# Exploring a minibinder's interface with ribosomal protein uS8

The binder covers a surface made mostly of loops on small ribosomal subunit protein uS8 from Neurospora crassa. This surface combines a nonpolar patch of proline and phenylalanine, exposed backbone around two glycines, and several arginines.

Target sequence: MVRTSVLHDALNSINNAEKAGKRQVLIRPSSKVIIKFLQVMQKHGYIGEFEEVDDHRSGKIVVQLNGRMNKCGVISPRYNVRLAELEKWVVKLLPARQFGYVILTTSAGIMDHEEARRKHVSGKIIGFFY

Starting binder sequence: SERERELEERIERFLEDLIEMIERYVRYIRRMLEEARGGDEEARREIIRYARERVEDLRRIIELFAEEMEEAARQ

This is the structural model for those sequences.
Amino acid sequence: MVRTSVLHDALNSINNAEKAGKRQVLIRPSSKVIIKFLQVMQKHGYIGEFEEVDDHRSGKIVVQLNGRMNKCGVISPRYNVRLAELEKWVVKLLPARQFGYVILTTSAGIMDHEEARRKHVSGKIIGFFY
Amino acid sequence: SERERELEERIERFLEDLIEMIERYVRYIRRMLEEARGGDEEARREIIRYARERVEDLRRIIELFAEEMEEAARQ
Repeated sequence: MVRTSVLHDALNSINNAEKAGKRQVLIRPSSKVIIKFLQVMQKHGYIGEFEEVDDHRSGKIVVQLNGRMNKCGVISPRYNVRLAELEKWVVKLLPARQFGYVILTTSAGIMDHEEARRKHVSGKIIGFFY
Repeated sequence: SERERELEERIERFLEDLIEMIERYVRYIRRMLEEARGGDEEARREIIRYARERVEDLRRIIELFAEEMEEAARQ
């Protein structure tokens, strides 16, 4: 059995909930990587508000959905990507250039590919959404 | 030619993505209609706003793709 990451499970839950037309989804467990990924999605308007709930365990996140998310996914393994290579990933993962976002983990934090270009940082690709 | 084939495959992939997006938007609108009962003006406004926003997304993605293809044809 291939072990999946908690980020993969979280994004899969969002995909399934959006396909079903649900207005919200519960994510468990919570993690810092998941929260930061959600923050990028929210910044671009692909999800609504979300709230972390302290259940005195690993935590839960309630995410409000707005029907905008067509797909989100994890890239595994987390390949190192130079800025010059980033465009190849954008063309590969997104339906068109500048429609959707590729998400990276960098020394300056988790961010979308547009922010990474502006800050002249690169790192590991972790996922995408559109 | 190999370049022609690559462009055709890119176009086919785009069309499949576009169809999938449209199908999802239609399903979402149908669910909003099922949840709304007659006379729910707020639900009606929500449906119209959703549809307008998704039409703008579709227009934008088509424009971006067309520009991508024009650049490819120049090379």

The 75-residue binder contacts the target through two helices. Helix 1 runs from target Pro95 past Asn70 to Arg23, and helix 2 returns across target Arg68, Phe99 and Arg97. The complexes are modeled, and every binding outcome is computed from them rather than measured. Each mutant is built on and compared with the current lead, initially the starting binder.

## Ile61Leu

Ile61Leu, in helix 2, is predicted to be advantageous and becomes the current lead. Isoleucine rests against target Pro95, Ala96 and Phe99, while leucine keeps Pro95 and Phe99. The contacts alone don't explain the gain, though leucine's different branching may fit this nonpolar patch better.

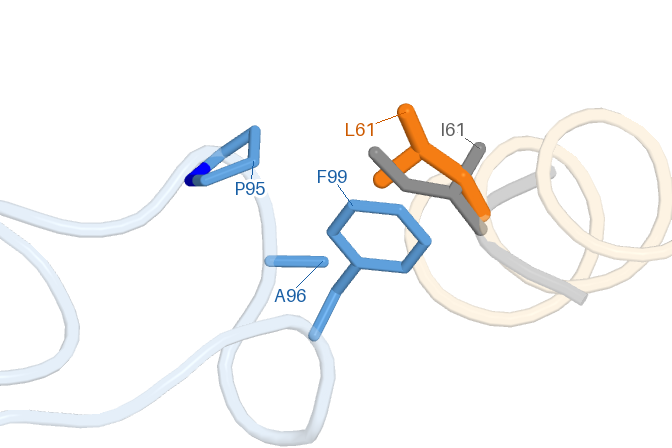
Ile61Leu, with the old side chain gray, the new one orange, and target Pro95, Ala96 and Phe99 blue. Here and below, any dashes link polar atoms that lie close in one sampled model; some don't hold up in repeat predictions, and the text doesn't count them.

## Met21Ser

Predicted affinity decreases with Met21Ser in helix 1. Methionine spans target Asn70, Pro95 and Tyr130, whereas serine offers only a hydrogen bond to Asn70. That bond probably cannot replace the lost nonpolar coverage, and the binder keeps Met21.

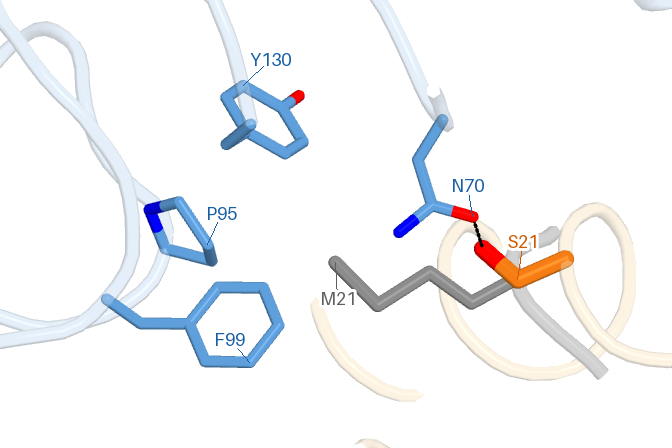
Met21Ser beside target Asn70, Pro95, Phe99 and Tyr130.

## Arg13Ile, Phe14Trp and Arg31Leu

Together, Arg13Ile, Phe14Trp and Arg31Leu in helix 1 are predicted to be tolerated, leaving the current lead unchanged. Binder position 13 loses hydrogen bonds to the target backbone at Val91 and Lys92, and position 31 loses those at Ala20 and Gly21. Tryptophan lies against target Pro95 and bonds to its backbone, where phenylalanine only grazed it, so gains and losses may cancel.

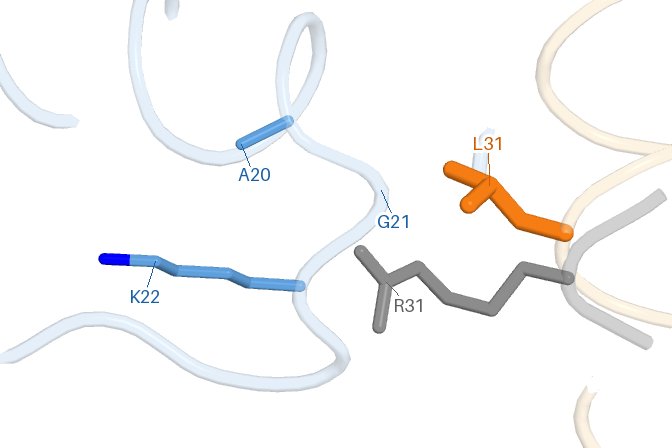
Arg31Leu beside target Ala20, Gly21 and Lys22.

## Met32Asp

Met32Asp, in helix 1, is computed to be probably unfavorable and is dropped. Aspartate turns a glancing contact with target Arg23 into a salt bridge, but binder Arg13 and Arg27 lose hydrogen bonds to the target backbone. Those losses may outweigh the new charge pair.

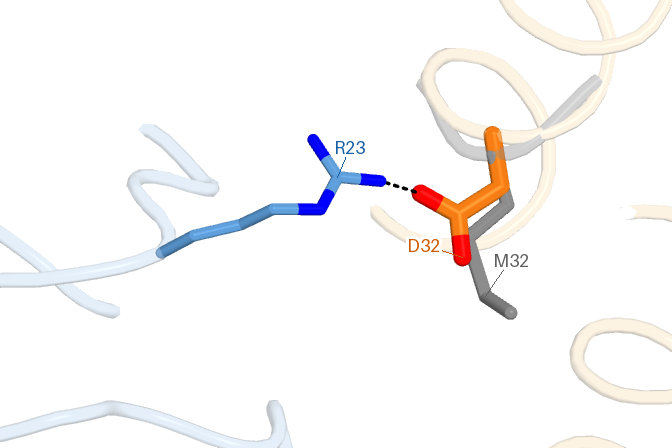
Met32Asp near target Arg23.

## Tyr25Leu

Predicted affinity is essentially unchanged by Tyr25Leu in helix 1, and it is not adopted. Tyrosine leans on target Asn70 and hydrogen-bonds to it, while leucine makes no consistent contact. Changes elsewhere, including a new salt bridge from binder Glu53 to target Arg68, may compensate.

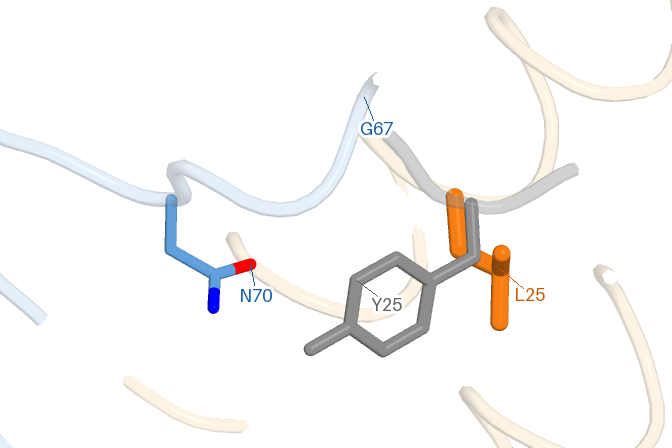
Tyr25Leu beside target Gly67 and Asn70.

## Asp17Ile

Asp17Ile, in helix 1, is computed to be favorable and joins Leu61 in the current lead. Aspartate scarcely reaches target Pro95 and Tyr130. Isoleucine settles against both, and binder Met21 shifts from them to target Phe99. These rings plausibly prefer a hydrocarbon neighbor to a carboxylate, which is costly to strip of water.

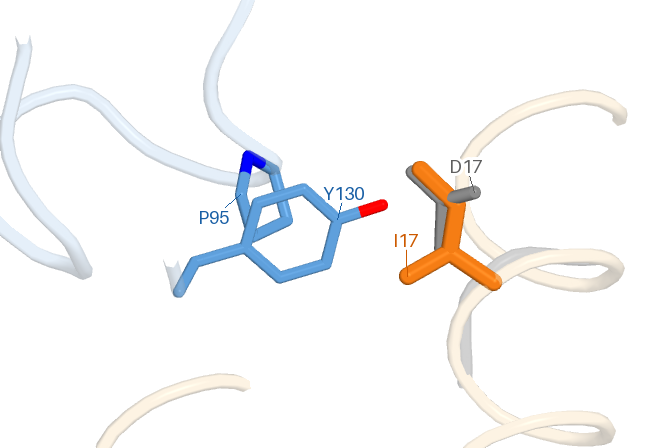
Asp17Ile beside target Pro95 and Tyr130.

## Tyr28Ser

Predicted affinity decreases slightly with Tyr28Ser in helix 1, so tyrosine stays. Its ring covers target Gly21, Asn66 and Gly67, whereas serine merely brushes Glu18. Glycines leave the backbone accessible, and serine is probably too short to take advantage.

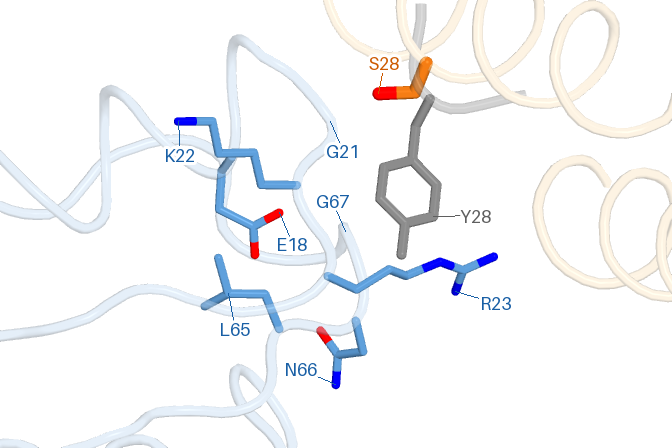
Tyr28Ser among target Glu18, Gly21, Asn66 and Gly67.

## Ile17Gln

Ile17Gln is predicted to be damaging and is discarded. Glutamine preserves contact with target Pro95 but exchanges packing against Tyr130 for a hydrogen bond. Taken with the aspartate result, this suggests that binder position 17 favors nonpolar side chains even when a polar partner is available.

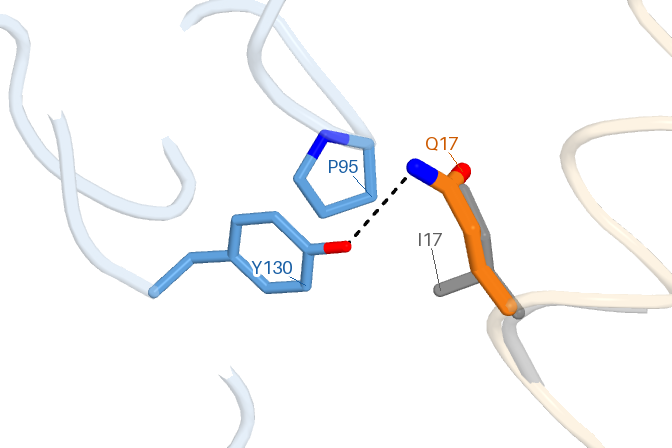
Ile17Gln near target Pro95 and Tyr130.

## Arg13Asp, Arg24Val and Met32Thr

The helix 1 combination of Arg13Asp, Arg24Val and Met32Thr is computed to be unfavorable and is set aside. Valine gives up binder Arg24's salt bridge to target Glu18 and its hydrogen bonds to Asn70 and the Gly67 and Met69 backbone. Aspartate loses the bond to target Lys92's backbone, while threonine gains one to target Arg23. Losing the position 24 network is a plausible cause, but this mutant doesn't isolate it.

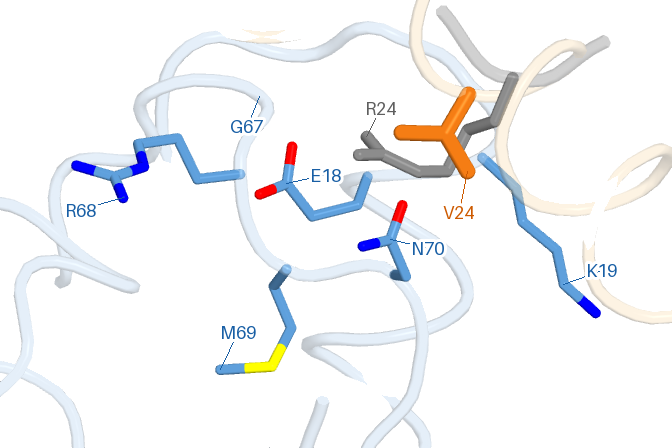
Arg24Val among target Glu18, Gly67, Met69 and Asn70.

## Arg60Leu

In helix 2, Arg60Leu is predicted to be slightly damaging and is not kept. Arginine hydrogen-bonds to the backbone of target Gln98 and lies along Phe99. Leucine's side chain cannot donate that bond and only skims the ring, which may explain the small cost.

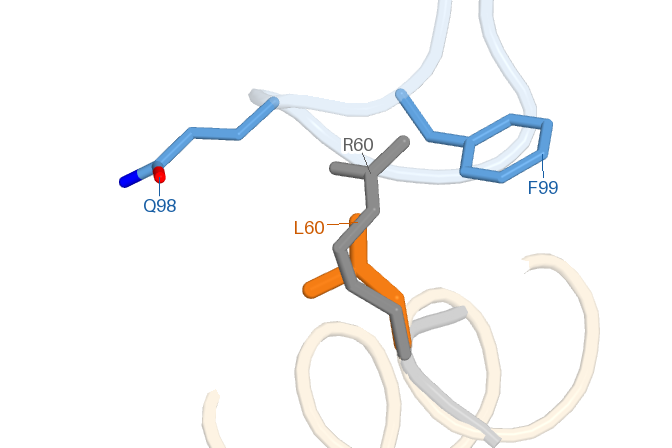
Arg60Leu beside target Gln98 and Phe99.

## Glu8Ala, Ile19Arg and Tyr28Arg

Glu8Ala, Ile19Arg and Tyr28Arg, all in helix 1, are computed to be neutral together, so the current lead stands. Binder positions 8 and 19 have no persistent target contact before or after. Arg28 keeps tyrosine's contacts with target Asn66 and Gly67, adding a salt bridge to Glu18 and hydrogen bonds to the Lys22 and Leu65 backbone. Repulsion from nearby target Arg23 may offset these gains.

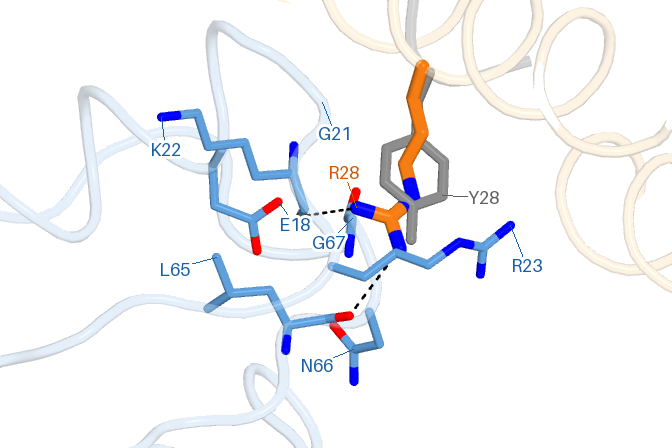
Tyr28Arg among target Glu18, Arg23, Asn66 and Gly67.

## Leu61Ile

The reversion Leu61Ile decreases predicted affinity, so leucine stays. Both isomers touch target Pro95 and Phe99, although binder Glu68 loses its packing against target Arg97 in this mutant. The preference for leucine holds in a second background, perhaps through subtle fit or its greater tendency to form helices.

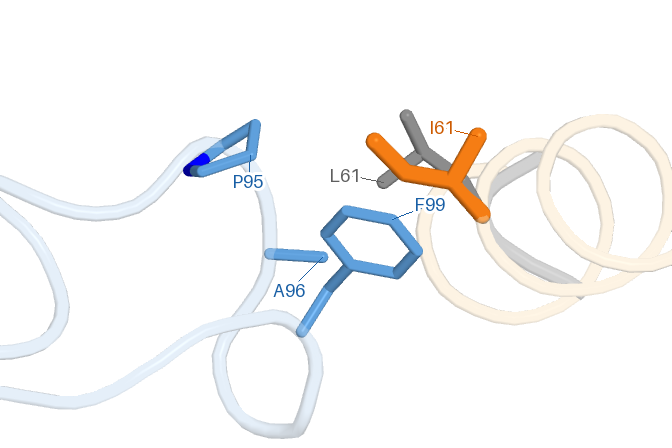
Leu61Ile beside target Pro95, Ala96 and Phe99.

## Phe14Tyr, Tyr25His and Tyr28Leu

Combining Phe14Tyr, Tyr25His and Tyr28Leu is predicted to be damaging, and none is carried forward. Binder position 14 still only grazes target Pro95, histidine loses tyrosine's hold on target Asn70, and leucine retains target Gly21 but not Asn66 or Gly67. Binder Arg24 also loses hydrogen bonds to target Gly67 and Asn70, suggesting a collective loosening along helix 1.

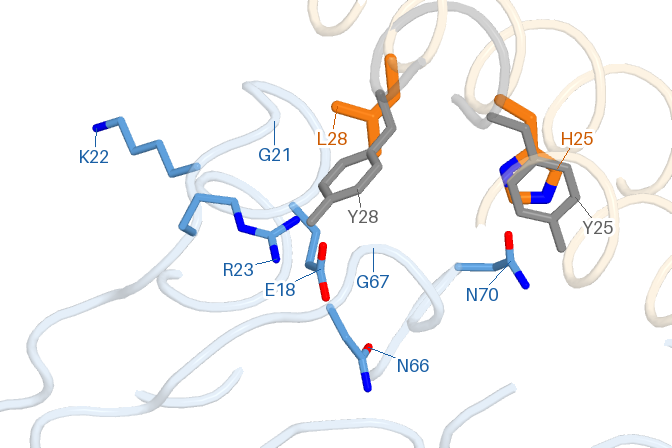
Tyr28Leu and Tyr25His near target Gly21, Asn66, Gly67 and Asn70.

## Tyr25Gln

Tyr25Gln is predicted to be tolerated but doesn't replace the current lead. Glutamine maintains the hydrogen bond to target Asn70 without the ring's packing. Since leucine is also tolerated, binder position 25 apparently need not be aromatic.

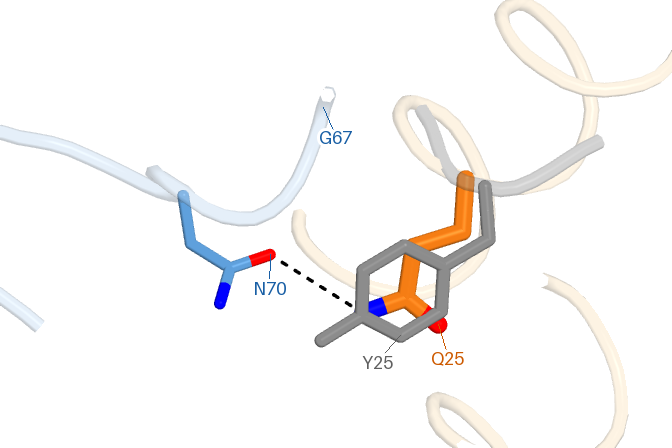
Tyr25Gln beside target Gly67 and Asn70.

## Arg60Glu

Predicted affinity decreases with Arg60Glu, and arginine is retained. Glutamate loses both the hydrogen bond to target Gln98's backbone and the contact with Phe99. Despite the target's nearby arginines, a long hydrogen-bond donor seems to serve better here than a negative charge.

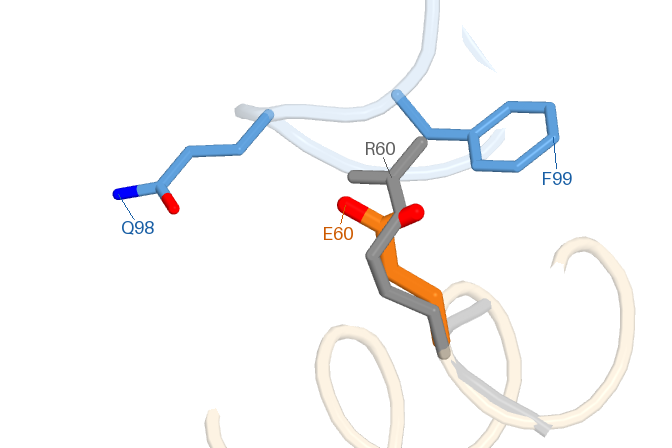
Arg60Glu near target Gln98 and Phe99.

## Tyr50Phe

Tyr50Phe, in helix 2, is computed to be slightly unfavorable and is left out. The ring still sits against target Gly67, but without the hydroxyl it cannot hydrogen-bond to that residue's backbone. The bond appears to make a modest contribution.

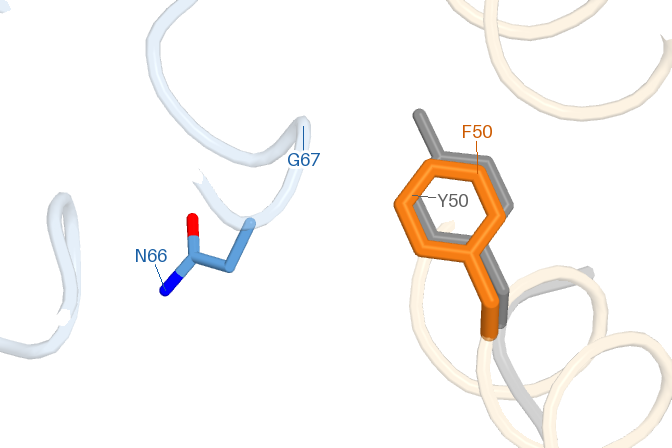
Tyr50Phe beside target Asn66 and Gly67.

## Ile17Ala, Arg24His and Tyr28Arg

With Ile17Ala, Arg24His and Tyr28Arg, predicted affinity increases slightly, and all three enter the current lead. Alanine keeps contact with target Pro95 but loses Tyr130. Histidine rests on target Gly67 and still bonds to Asn70, giving up arginine's backbone bonds and its salt bridge to target Glu18. Binder Arg28 now supplies that bridge while covering target Asn66 and Gly67, as tyrosine did. This handover may help, but no single substitution can be credited.

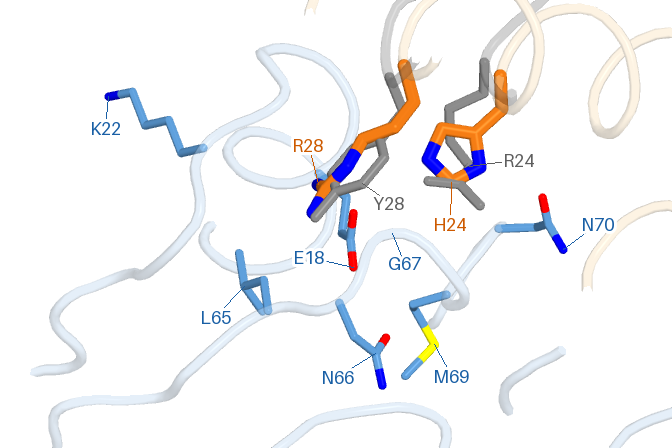
Tyr28Arg and Arg24His among target Glu18, Asn66, Gly67 and Asn70.

## Arg27Glu, Arg28Leu and Asp57Tyr

The mutant carrying Arg27Glu, Arg28Leu and Asp57Tyr is computed to be unfavorable and is not adopted. In helix 1, glutamate loses a faint contact with target Lys19, and leucine touches target Gly21 and Gly67 but forfeits the Glu18 salt bridge. In helix 2, tyrosine trades aspartate's bridge to target Arg68 for contacts with target Tyr46 and Phe99. The new packing may not repay the lost charge pairs.

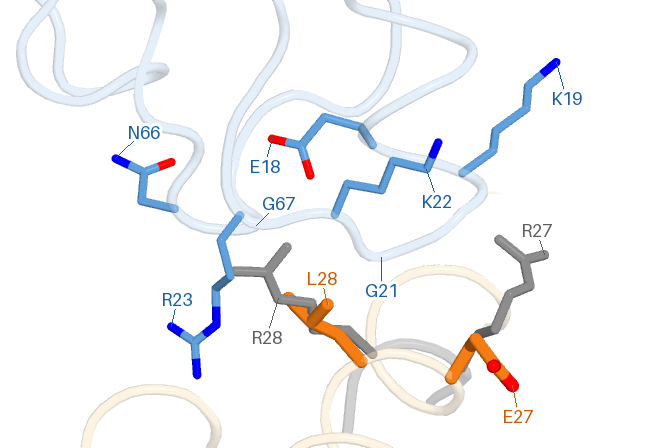
Arg28Leu and Arg27Glu near target Glu18, Lys19, Gly21 and Gly67.

## The final design

The best design carries Ile61Leu, Asp17Ala (by way of isoleucine), Arg24His and Tyr28Arg. It is predicted to be far more favorable than the starting binder, and its interface is modeled with confidence.

Final binder sequence: SERERELEERIERFLEALIEMIEHYVRRIRRMLEEARGGDEEARREIIRYARERVEDLRRLIELFAEEMEEAARQ

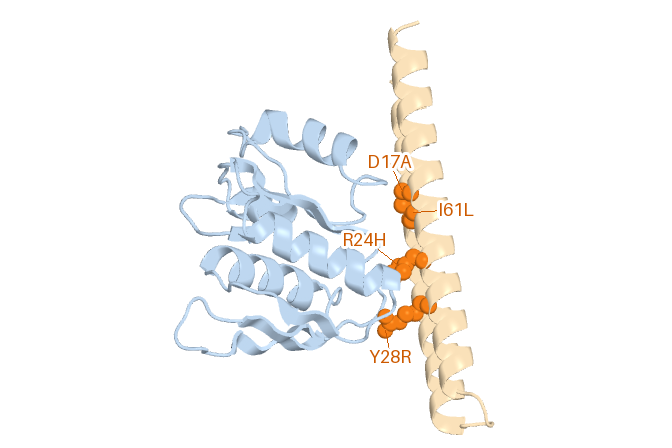
The whole final complex, with the target pale blue, the binder pale orange, and side chains that differ from the start as orange spheres.

## What this target wants from a binder

Around target Pro95, Phe99 and Tyr130, the predictions favor nonpolar binder residues: leucine over isoleucine at 61, methionine over serine at 21, and isoleucine over aspartate or glutamine at 17. Alanine also serves at 17 alongside His24 and Arg28.

Along the target's exposed backbone, they favor hydrogen-bond donors with reach, namely binder Arg60 at target Gln98 and, more modestly, binder Tyr50 at target Gly67. Binder position 28 suits a large side chain, tyrosine or arginine, covering target Asn66 and Gly67, while position 25 accepts tyrosine, leucine or glutamine. Combined substitutions suggest, less firmly, keeping a hydrogen-bond partner for target Asn70 at 24, an arginine at 24 or 28 for target Glu18, and aspartate at 57 for target Arg68.

The predictions argue against serine at binder positions 21 and 28, polar residues at 17, and acids placed simply because the target carries positive charges nearby, as at 60 and probably 32.